# Mutational Analysis of a Nanobody against a Nucleotidyltransferase Domain Protein

The target was a bacterial nucleotidyltransferase domain-containing protein.

Target sequence: MKPDSPTIAELVQRIVAVANPVRIILFGSAAREEMTPDSDLDVLVVVPEGQHRRRTAGKIYMNLIGFGTPVDVVVATEDDLQRYGDNFSLVYYPVLREGKEVYAAS

Starting nanobody, numbered sequentially along the chain: EVQLVESGGGLVQAGGSLRLSCAASGFTVSNYYMYWYRQAPGKEREWVAAIYSDGRTNYADSVKGRFTISRDNSKNTVYLQMNSLKPEDTAVYYCNVLRYNSSGVLVMYWGQGTQVTVSS

Predicted complex (target, then binder):
């Protein structure tokens, strides 16, 4: 099952409202179209170099209060993906292989 | 070509009201998610209000009860009615649209902004 377009659009808006991402990538069951009613949305939020990853994630989580679907947020830079994307023990590995880009800054 | 042109900004006393307009061309506003954002000097851009394609609206906590987003489909225009204005509302206000591109990826398109200055 795949998430509906209004849900993804609202998720993107709430992230962009506080984070200024370069792009947002769904991964996990949503990206594989294997969602169940109990599934979380797994997202990687790619931000410009120099932004504080944990602080940015905190802002995003705060702005997702009341969203209605559980969301797991990972914040990274393009450099993080380039350096660590081949490490099978890290979250970036499945993102780069099966992630679906749902937002790009123009 | 997508274009968004904001207008209606200006100088207003605290407690006053302004109505911002966002005239759109190149797409039909009622088919998309439309937003107002603002950016005060030295601060990051922050979301203010949204109107969804189905007509639902949503607001940042800082403006709830004071601001109202609406649209006029015959004029292809989105509005932000701002009441009970405070000096903290001083910012450049931007209209934007969230659209899927040809690859199915959401992209935000922004207008140039309109300055709102609230004096005490």
């Amino acid at each position: 099952m795949k998430p509906d377009s209004p849900t993804i659009a609202e998720l993107v808006q709430r992230i962009v409202a506080v984070a200024n991402p370069v792009r947002i990538i769904l991964f996990g069951s949503a990206a594989r179209e294997e969602m169940t009613p109990d599934s979380d949305l797994d997202v990687l939020v790619v931000v410009p170099e120099g932004q504080h990853r944990r602080r940015t994630a905190g802002k995003i989580y705060m702005n997702l209060i009341g969203f209605g679907t559980p969301v797991d947020v990972v914040v990274a830079t393009e450099d993080d993906l380039q350096r660590y994307g081949d490490n099978f023990s890290l979250v970036y590995y499945p993102v780069l292989r099966e992630g679906k880009e749902v937002y790009a800054a123009s | 070509e997508v274009q968004l042109v904001e207008s209606g900004g200006g100088l207003v006393q605290a407690g006053g009201s302004l109505r911002l307009s966002c005239a759109a061309s190149g797409f039909t506003v009622s088919n998309y998610y439309m937003y107002w954002y603002r950016q005060a000097p030295g601060k990051e851009r922050e979301w203010v209000a949204a109107i969804y394609s189905d007509g639902r609206t949503n607001y940042a906590d800082s403006v709830k009860g004071r601001f109202t987003i609406s649209r006029d489909n015959s004029k292809n225009t989105v509005y932000l009615q701002m009441n009970s204005l405070k000096p903290e509302d001083t910012a450049v206000y931007y209209c934007n649209v969230l659209r899927y591109n040809s690859s199915g990826v959401l992209v935000m398109y922004w207008g140039q902004g309109t300055q709102v200055t609230v004096s005490s």

None of these binders was made or assayed; all structures and effects on binding were predicted.

## 1. Y100->W and V107->A

The predicted interface with Y100->W and V107->A, both in CDR3, was worse than that of the starting design, the first incumbent. Binder Y100 had rested against target S5, and binder V107 against target S106. The variant had no reliable pose, and the loss could not be assigned to either mutation from this design alone.

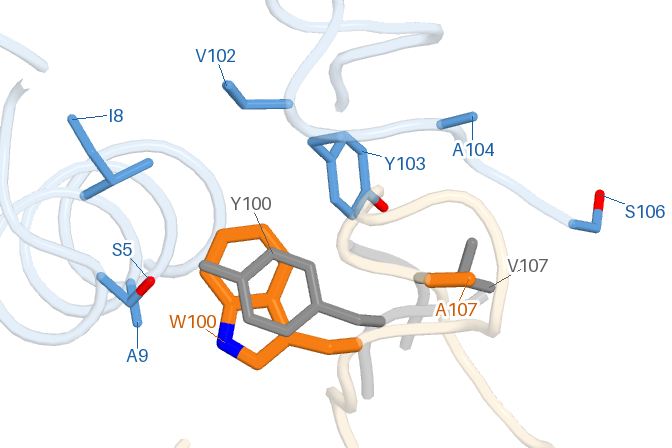
Y100->W and V107->A near target S5, I8, A9 and S106, with old side chains in gray, new ones in orange and target residues in blue. These views use one predicted model apiece and draw its polar contacts as dashes; the text goes by what most predictions agree on, which may be fewer bonds.

## 2. V107->A

The V107->A variant was predicted to bind more weakly than the incumbent. Alanine lacks the two methyl groups of valine, so it probably offered less surface to target S106, although the resulting complex was too uncertain to confirm this.

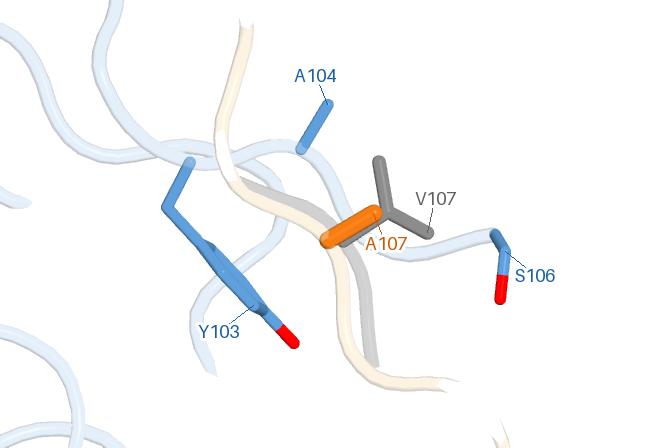
V107->A beside target Y103, A104 and S106.

## 3. L98->Y

With L98->Y in CDR3, the binder was expected to underperform the incumbent. The leucine had lain against target A9, V12 and Y103, a largely nonpolar patch spanning a helix and a strand. Tyrosine may have been too bulky or too polar there, but no dependable pose emerged.

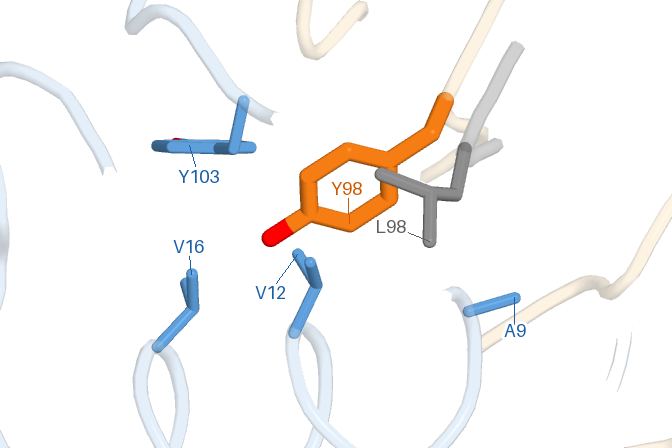
L98->Y superimposed on the incumbent's pose, with target A9, V12, V16 and Y103.

## 4. L106->I

The modelled interface for L106->I, in CDR3, was poorer than the incumbent's. Binder L106 had packed against target I8, A9, V12 and Y103, while its backbone formed hydrogen bonds with that of target V102 and A104. Isoleucine is equally large but branches nearer the backbone. The variant could not be placed with confidence, which suggested that shape mattered as well as hydrophobicity.

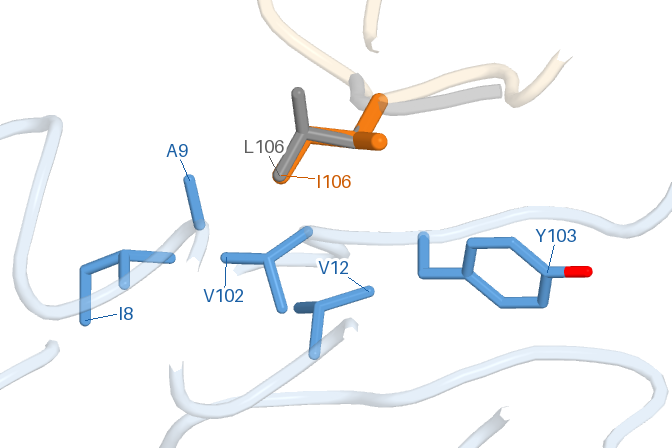
L106->I among target I8, A9, V12, V102 and Y103.

## 5. Y52->R

The Y52->R variant, altered in CDR2, was predicted to show weaker binding than the incumbent. The tyrosine had only grazed target E10. Arginine could in principle pair with that glutamate, but no credible pose supported a salt bridge, and so slight an original contact did not explain the loss.

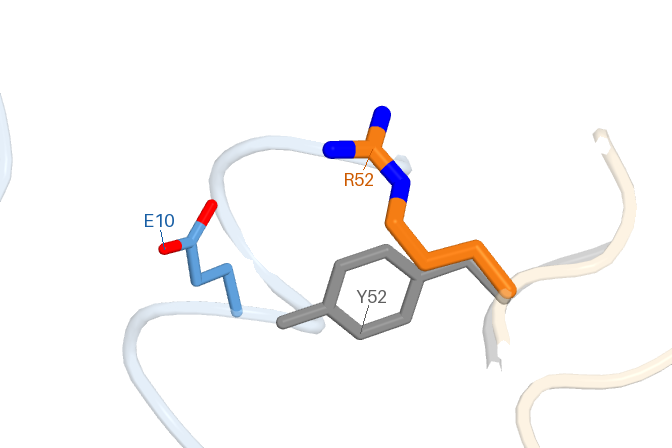
Y52->R overlaid on the incumbent's pose, near target E10.

## 6. V29->I and V107->A

Carrying V29->I in CDR1 together with V107->A, the binder was expected to fall behind the incumbent. Binder V29 had made no consistent target contact, whereas V107 had leaned on target S106. The new pose was uncertain. Because V107->A had been unfavorable alone, this design revealed little about V29->I.

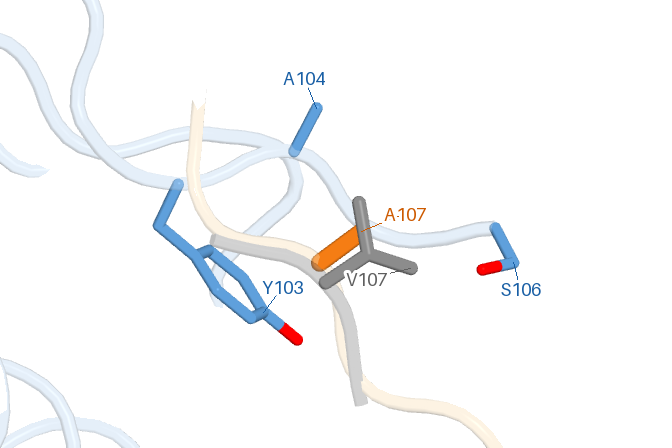
The V107->A mutation of this pair, with target Y103, A104 and S106.

## 7. L106->M

For L106->M, the computed interface was worse than that of the incumbent. Methionine is nonpolar, but longer and more flexible than leucine, and it may have fitted less snugly among target I8, A9, V12 and Y103. Its own contacts could not be established.

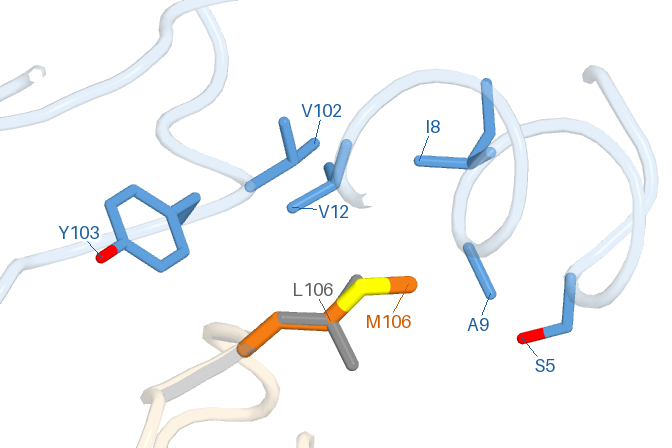
L106->M among target S5, I8, A9, V12 and Y103.

## 8. L106->G

The L106->G variant was predicted to bind less well than the incumbent. Glycine removed the side chain that had bridged the target's helix and strand, and no convincing complex remained. Its flexibility may also have loosened the backbone pairing with target V102 and A104.

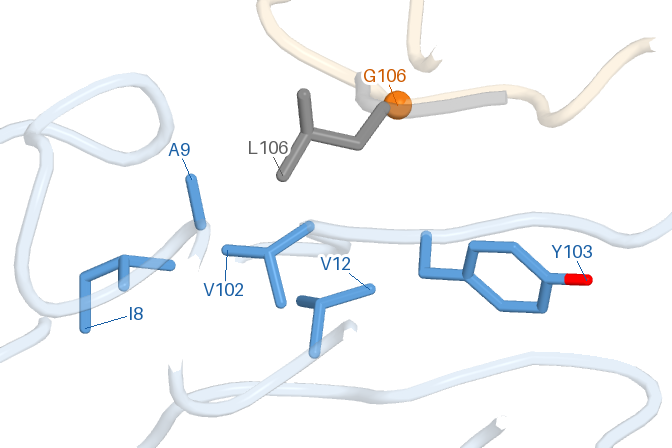
L106->G facing target I8, A9, V12, V102 and Y103.

## 9. Y52->A and Y100->W

With Y52->A and Y100->W included, the binder was predicted to outbind the incumbent by a wide margin, and both mutations were carried forward in the new incumbent. Binder A52 gave up the marginal contact with target E10. Where binder Y100 had reached only target S5, W100 also covered I8 and A9, consistent with a larger indole ring spreading over nonpolar helix surface.

The pose shifted as well. Binder Y33 gained a hydrogen bond to target E10 and packing against E10 and R14. Packing was lost between binder Y35, L98 and M108 and target Q13, V12 and V16, respectively. The smaller residue at position 52 may have permitted this movement, but neither mutation was examined alone, so the gain belonged to the pair.

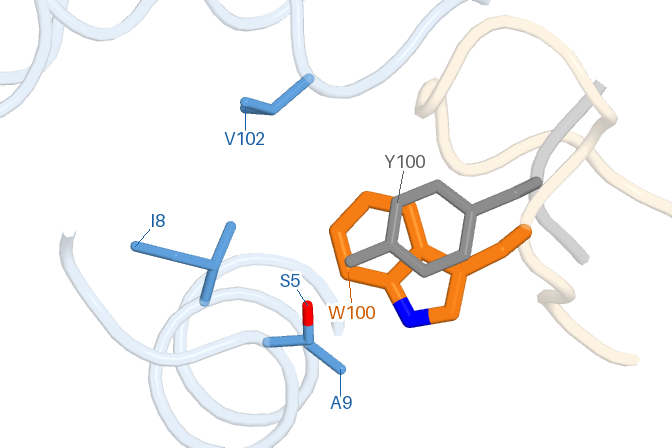
Y100->W beside target S5, I8, A9 and V102.

## 10. Y35->F and R56->K

The predicted interface for Y35->F in CDR1 with R56->K in CDR2 was far worse than the new incumbent's. Binder Y35 had hydrogen-bonded to the backbone of target Q13 and packed against V16 and A17. Binder R56 had hydrogen-bonded to target N63, while lying near the like-charged R14. Phenylalanine lacks the hydroxyl, and lysine keeps the charge without the guanidinium group, so either could have cost a hydrogen bond. No reliable pose was obtained.

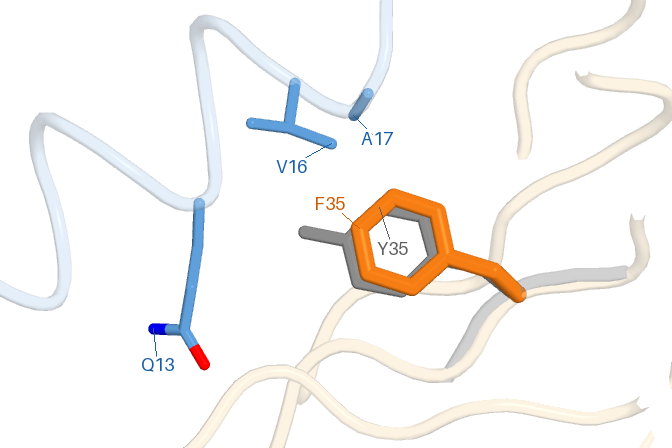
Y35->F superimposed on the incumbent's pose, with target Q13, V16 and A17.

## 11. V107->A

On the new background, the V107->A variant was predicted to bind far more weakly than the incumbent. Binder V107 now only brushed target A104, yet its replacement left the pose unresolved. The contacts did not account for this; the valine may have helped to hold CDR3 in shape.

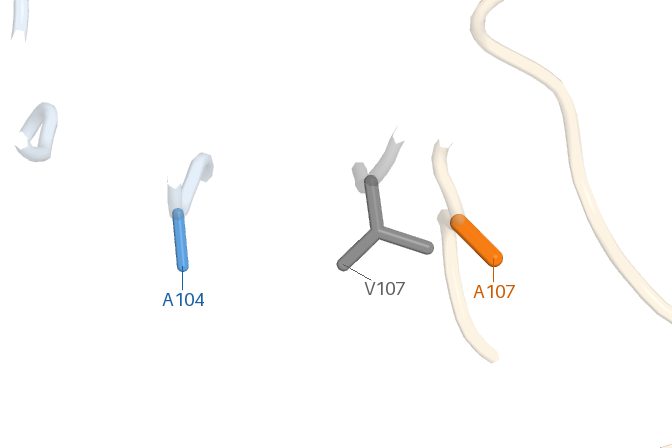
V107->A overlaid on the incumbent's pose, near target A104.

## 12. Y32->R and Y35->H

With Y32->R and Y35->H in CDR1, the binder was expected to fall far short of the incumbent. Binder R32 lost the faint contact of Y32 with target Q13. Binder H35 packed against target Q13, but lacked the tyrosine's hydrogen bond and its contacts with target V16 and A17.

Elsewhere, binder Y33 lost its packing against target R14 and A17, as did binder A50 against target A17. New contacts from binder V105 to target A104 and binder M108 to target V16 evidently did not compensate. A looser hold around target A17 was a plausible cause, although the two mutations were not separated.

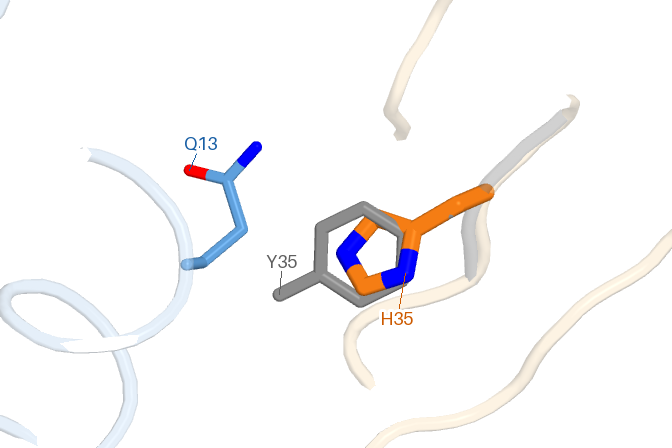
Y35->H beside target Q13, with the incumbent laid onto the new pose.

## 13. G104->K and L106->V

The modelled interface for G104->K and L106->V, both in CDR3, was much poorer than the incumbent's. Binder G104 had scarcely met target E101, while binder L106 had rested on target A9, V12 and Y103. The variant had no trustworthy pose. Valine may have been too short for that patch, or the loss of glycine may have strained the loop.

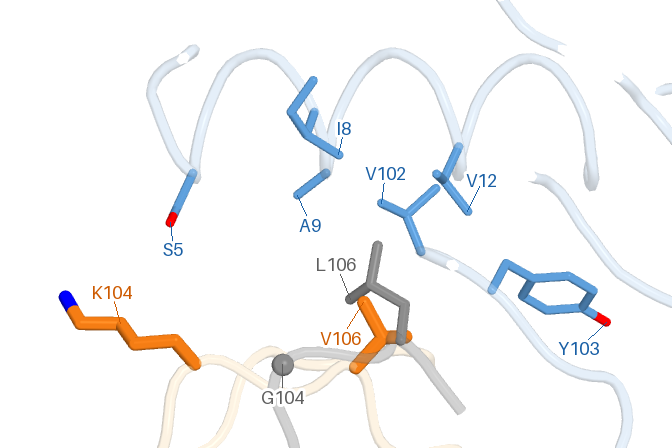
L106->V and G104->K on the incumbent's pose, with target I8, A9, V12 and Y103.

## 14. W100->F and L106->R

The variant combining W100->F and L106->R was predicted to show much weaker binding than the incumbent. Phenylalanine offered a smaller ring to target S5, I8 and A9, and arginine brought a charge to the nonpolar patch around target V12. Either could have been harmful, and the new contacts remained undetermined.

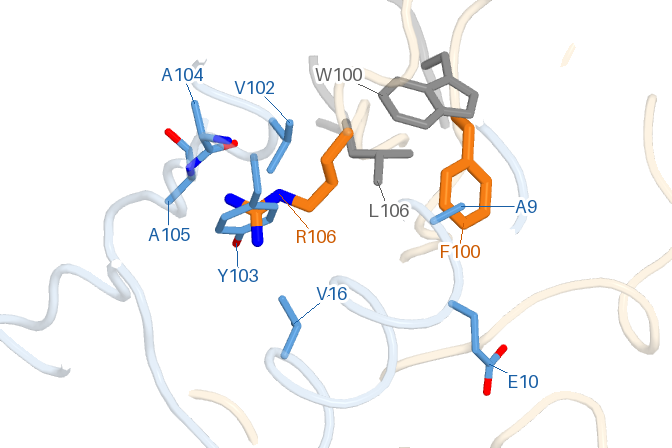
L106->R and W100->F on the incumbent's pose, with target A9, E10, V16 and Y103.

## 15. L106->T

With L106->T, the binder was expected to trail the incumbent by a large margin. Threonine is shorter and more polar than leucine, and presumably covered target A9, V12 and Y103 poorly. As with the earlier replacements here, no well-defined complex resulted.

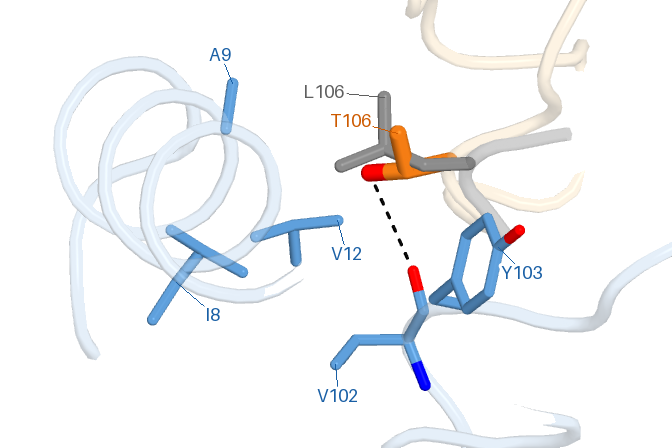
L106->T among target I8, A9, V12, V102 and Y103.

## 16. L98->V

For L98->V, the computed interface was far worse than that of the incumbent. In the shifted pose, binder L98 had contacted target Q13, V16 and Y103; the variant could not be positioned reliably. Since the larger tyrosine had also fared poorly on the earlier background, this site appeared to prefer the size and shape of leucine.

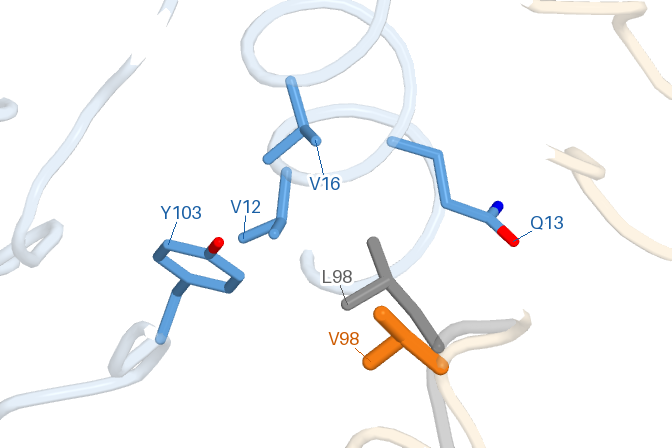
L98->V overlaid on the incumbent's pose, with target V12, Q13, V16 and Y103.

## 17. Y33->F

The Y33->F variant, altered in CDR1, was predicted to bind far less strongly than the incumbent. Binder Y33 had lain along target E10, Q13, R14 and A17, hydrogen-bonding to E10 through its side chain and to Q13 through its backbone. Only the hydroxyl was removed, which implicated the bond to E10, although the variant's pose was too doubtful to interpret.

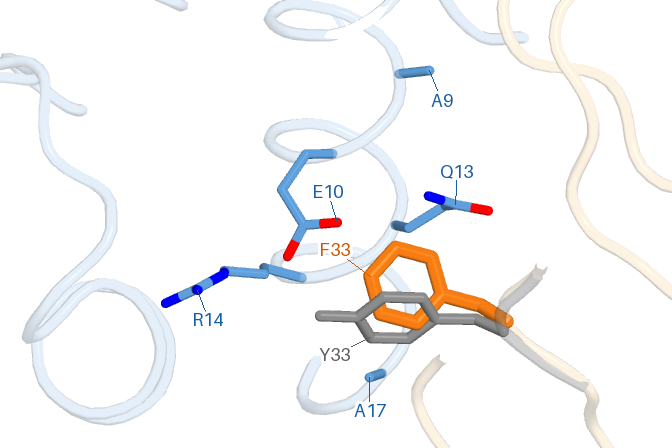
Y33->F superimposed on the incumbent's pose, with target E10, Q13, R14 and A17.

## 18. V29->I

With V29->I alone, the binder was expected to outbind the incumbent, and this design replaced it. Neither valine nor isoleucine made persistent contact with the target, so the contacts offered no explanation. The extra carbon may have improved packing beneath CDR1 and steadied the loop.

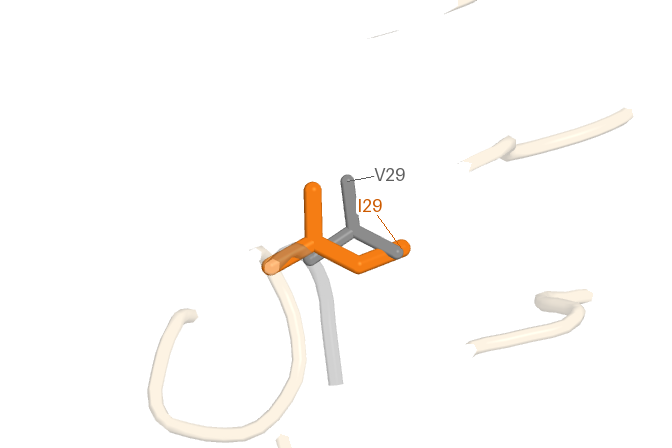
V29->I, with no target residue near enough to be drawn.

## 19. Y35->W and L98->N

The predicted interface for Y35->W with L98->N was much worse than the incumbent's. Tryptophan lacked the hydroxyl that had bonded to the backbone of target Q13, and added bulk near target V16 and A17. Asparagine put a polar amide where leucine had met target Q13, V16 and Y103. No dependable pose emerged, and either mutation could have been responsible.

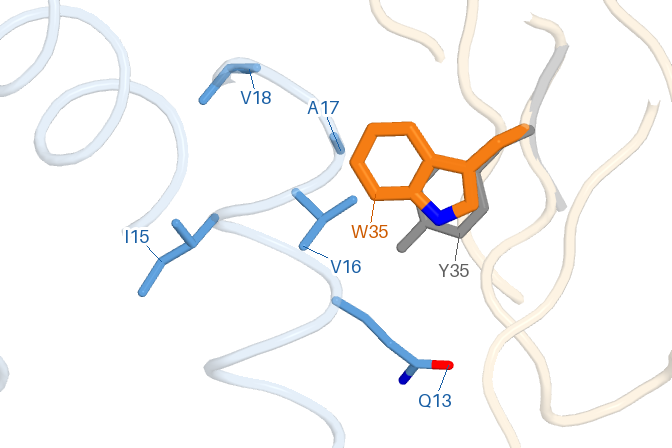
Y35->W overlaid on the incumbent's pose, with target Q13, V16, A17 and V18.

## Final design and interface requirements

The best design was design 18, carrying V29->I, Y52->A and Y100->W. It was predicted to bind far better than the starting nanobody, and its interface was modelled with moderate confidence.

Final sequence: EVQLVESGGGLVQAGGSLRLSCAASGFTISNYYMYWYRQAPGKEREWVAAIASDGRTNYADSVKGRFTISRDNSKNTVYLQMNSLKPEDTAVYYCNVLRWNSSGVLVMYWGQGTQVTVSS

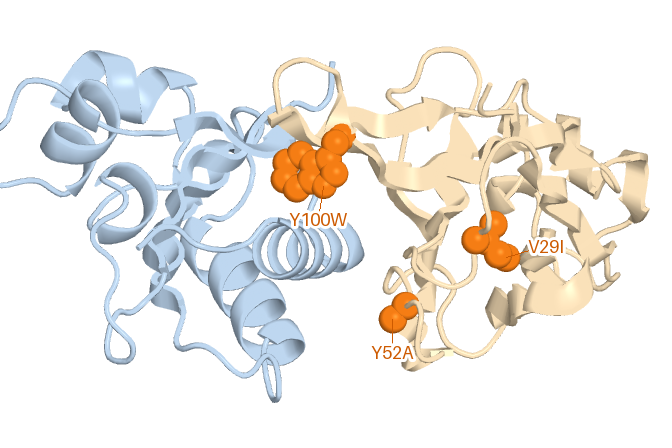
The final complex, with the target in pale blue, the binder in pale orange and the mutated side chains as orange spheres.

The predictions favored a binder that covered the target's helical surface from S5 to V18 and paired with its strand from E101 to A104. In CDR3, this called for leucine at 106, combining nonpolar packing with backbone hydrogen bonds, and leucine at 98 to span helix and strand. Binder V105 and M108 added packing against target Y103. Tryptophan at 100 was favored jointly with alanine at 52, and isoleucine at 29 and valine at 107 were preferred despite little or no target contact.

Along the helix, the predictions favored tyrosines at binder positions 33 and 35, each supplying a ring and a hydrogen bond, with the cleaner evidence at 33. Binder W47 and A50 rested on target A17, binder N58 met target V18, and binder R56 formed a salt bridge with target E10 in the final model.

The predictions argued against removing the hydroxyl of binder Y33, shortening V107, placing arginine at 52, enlarging or shrinking L98, and replacing L106, even with a similar hydrophobic residue.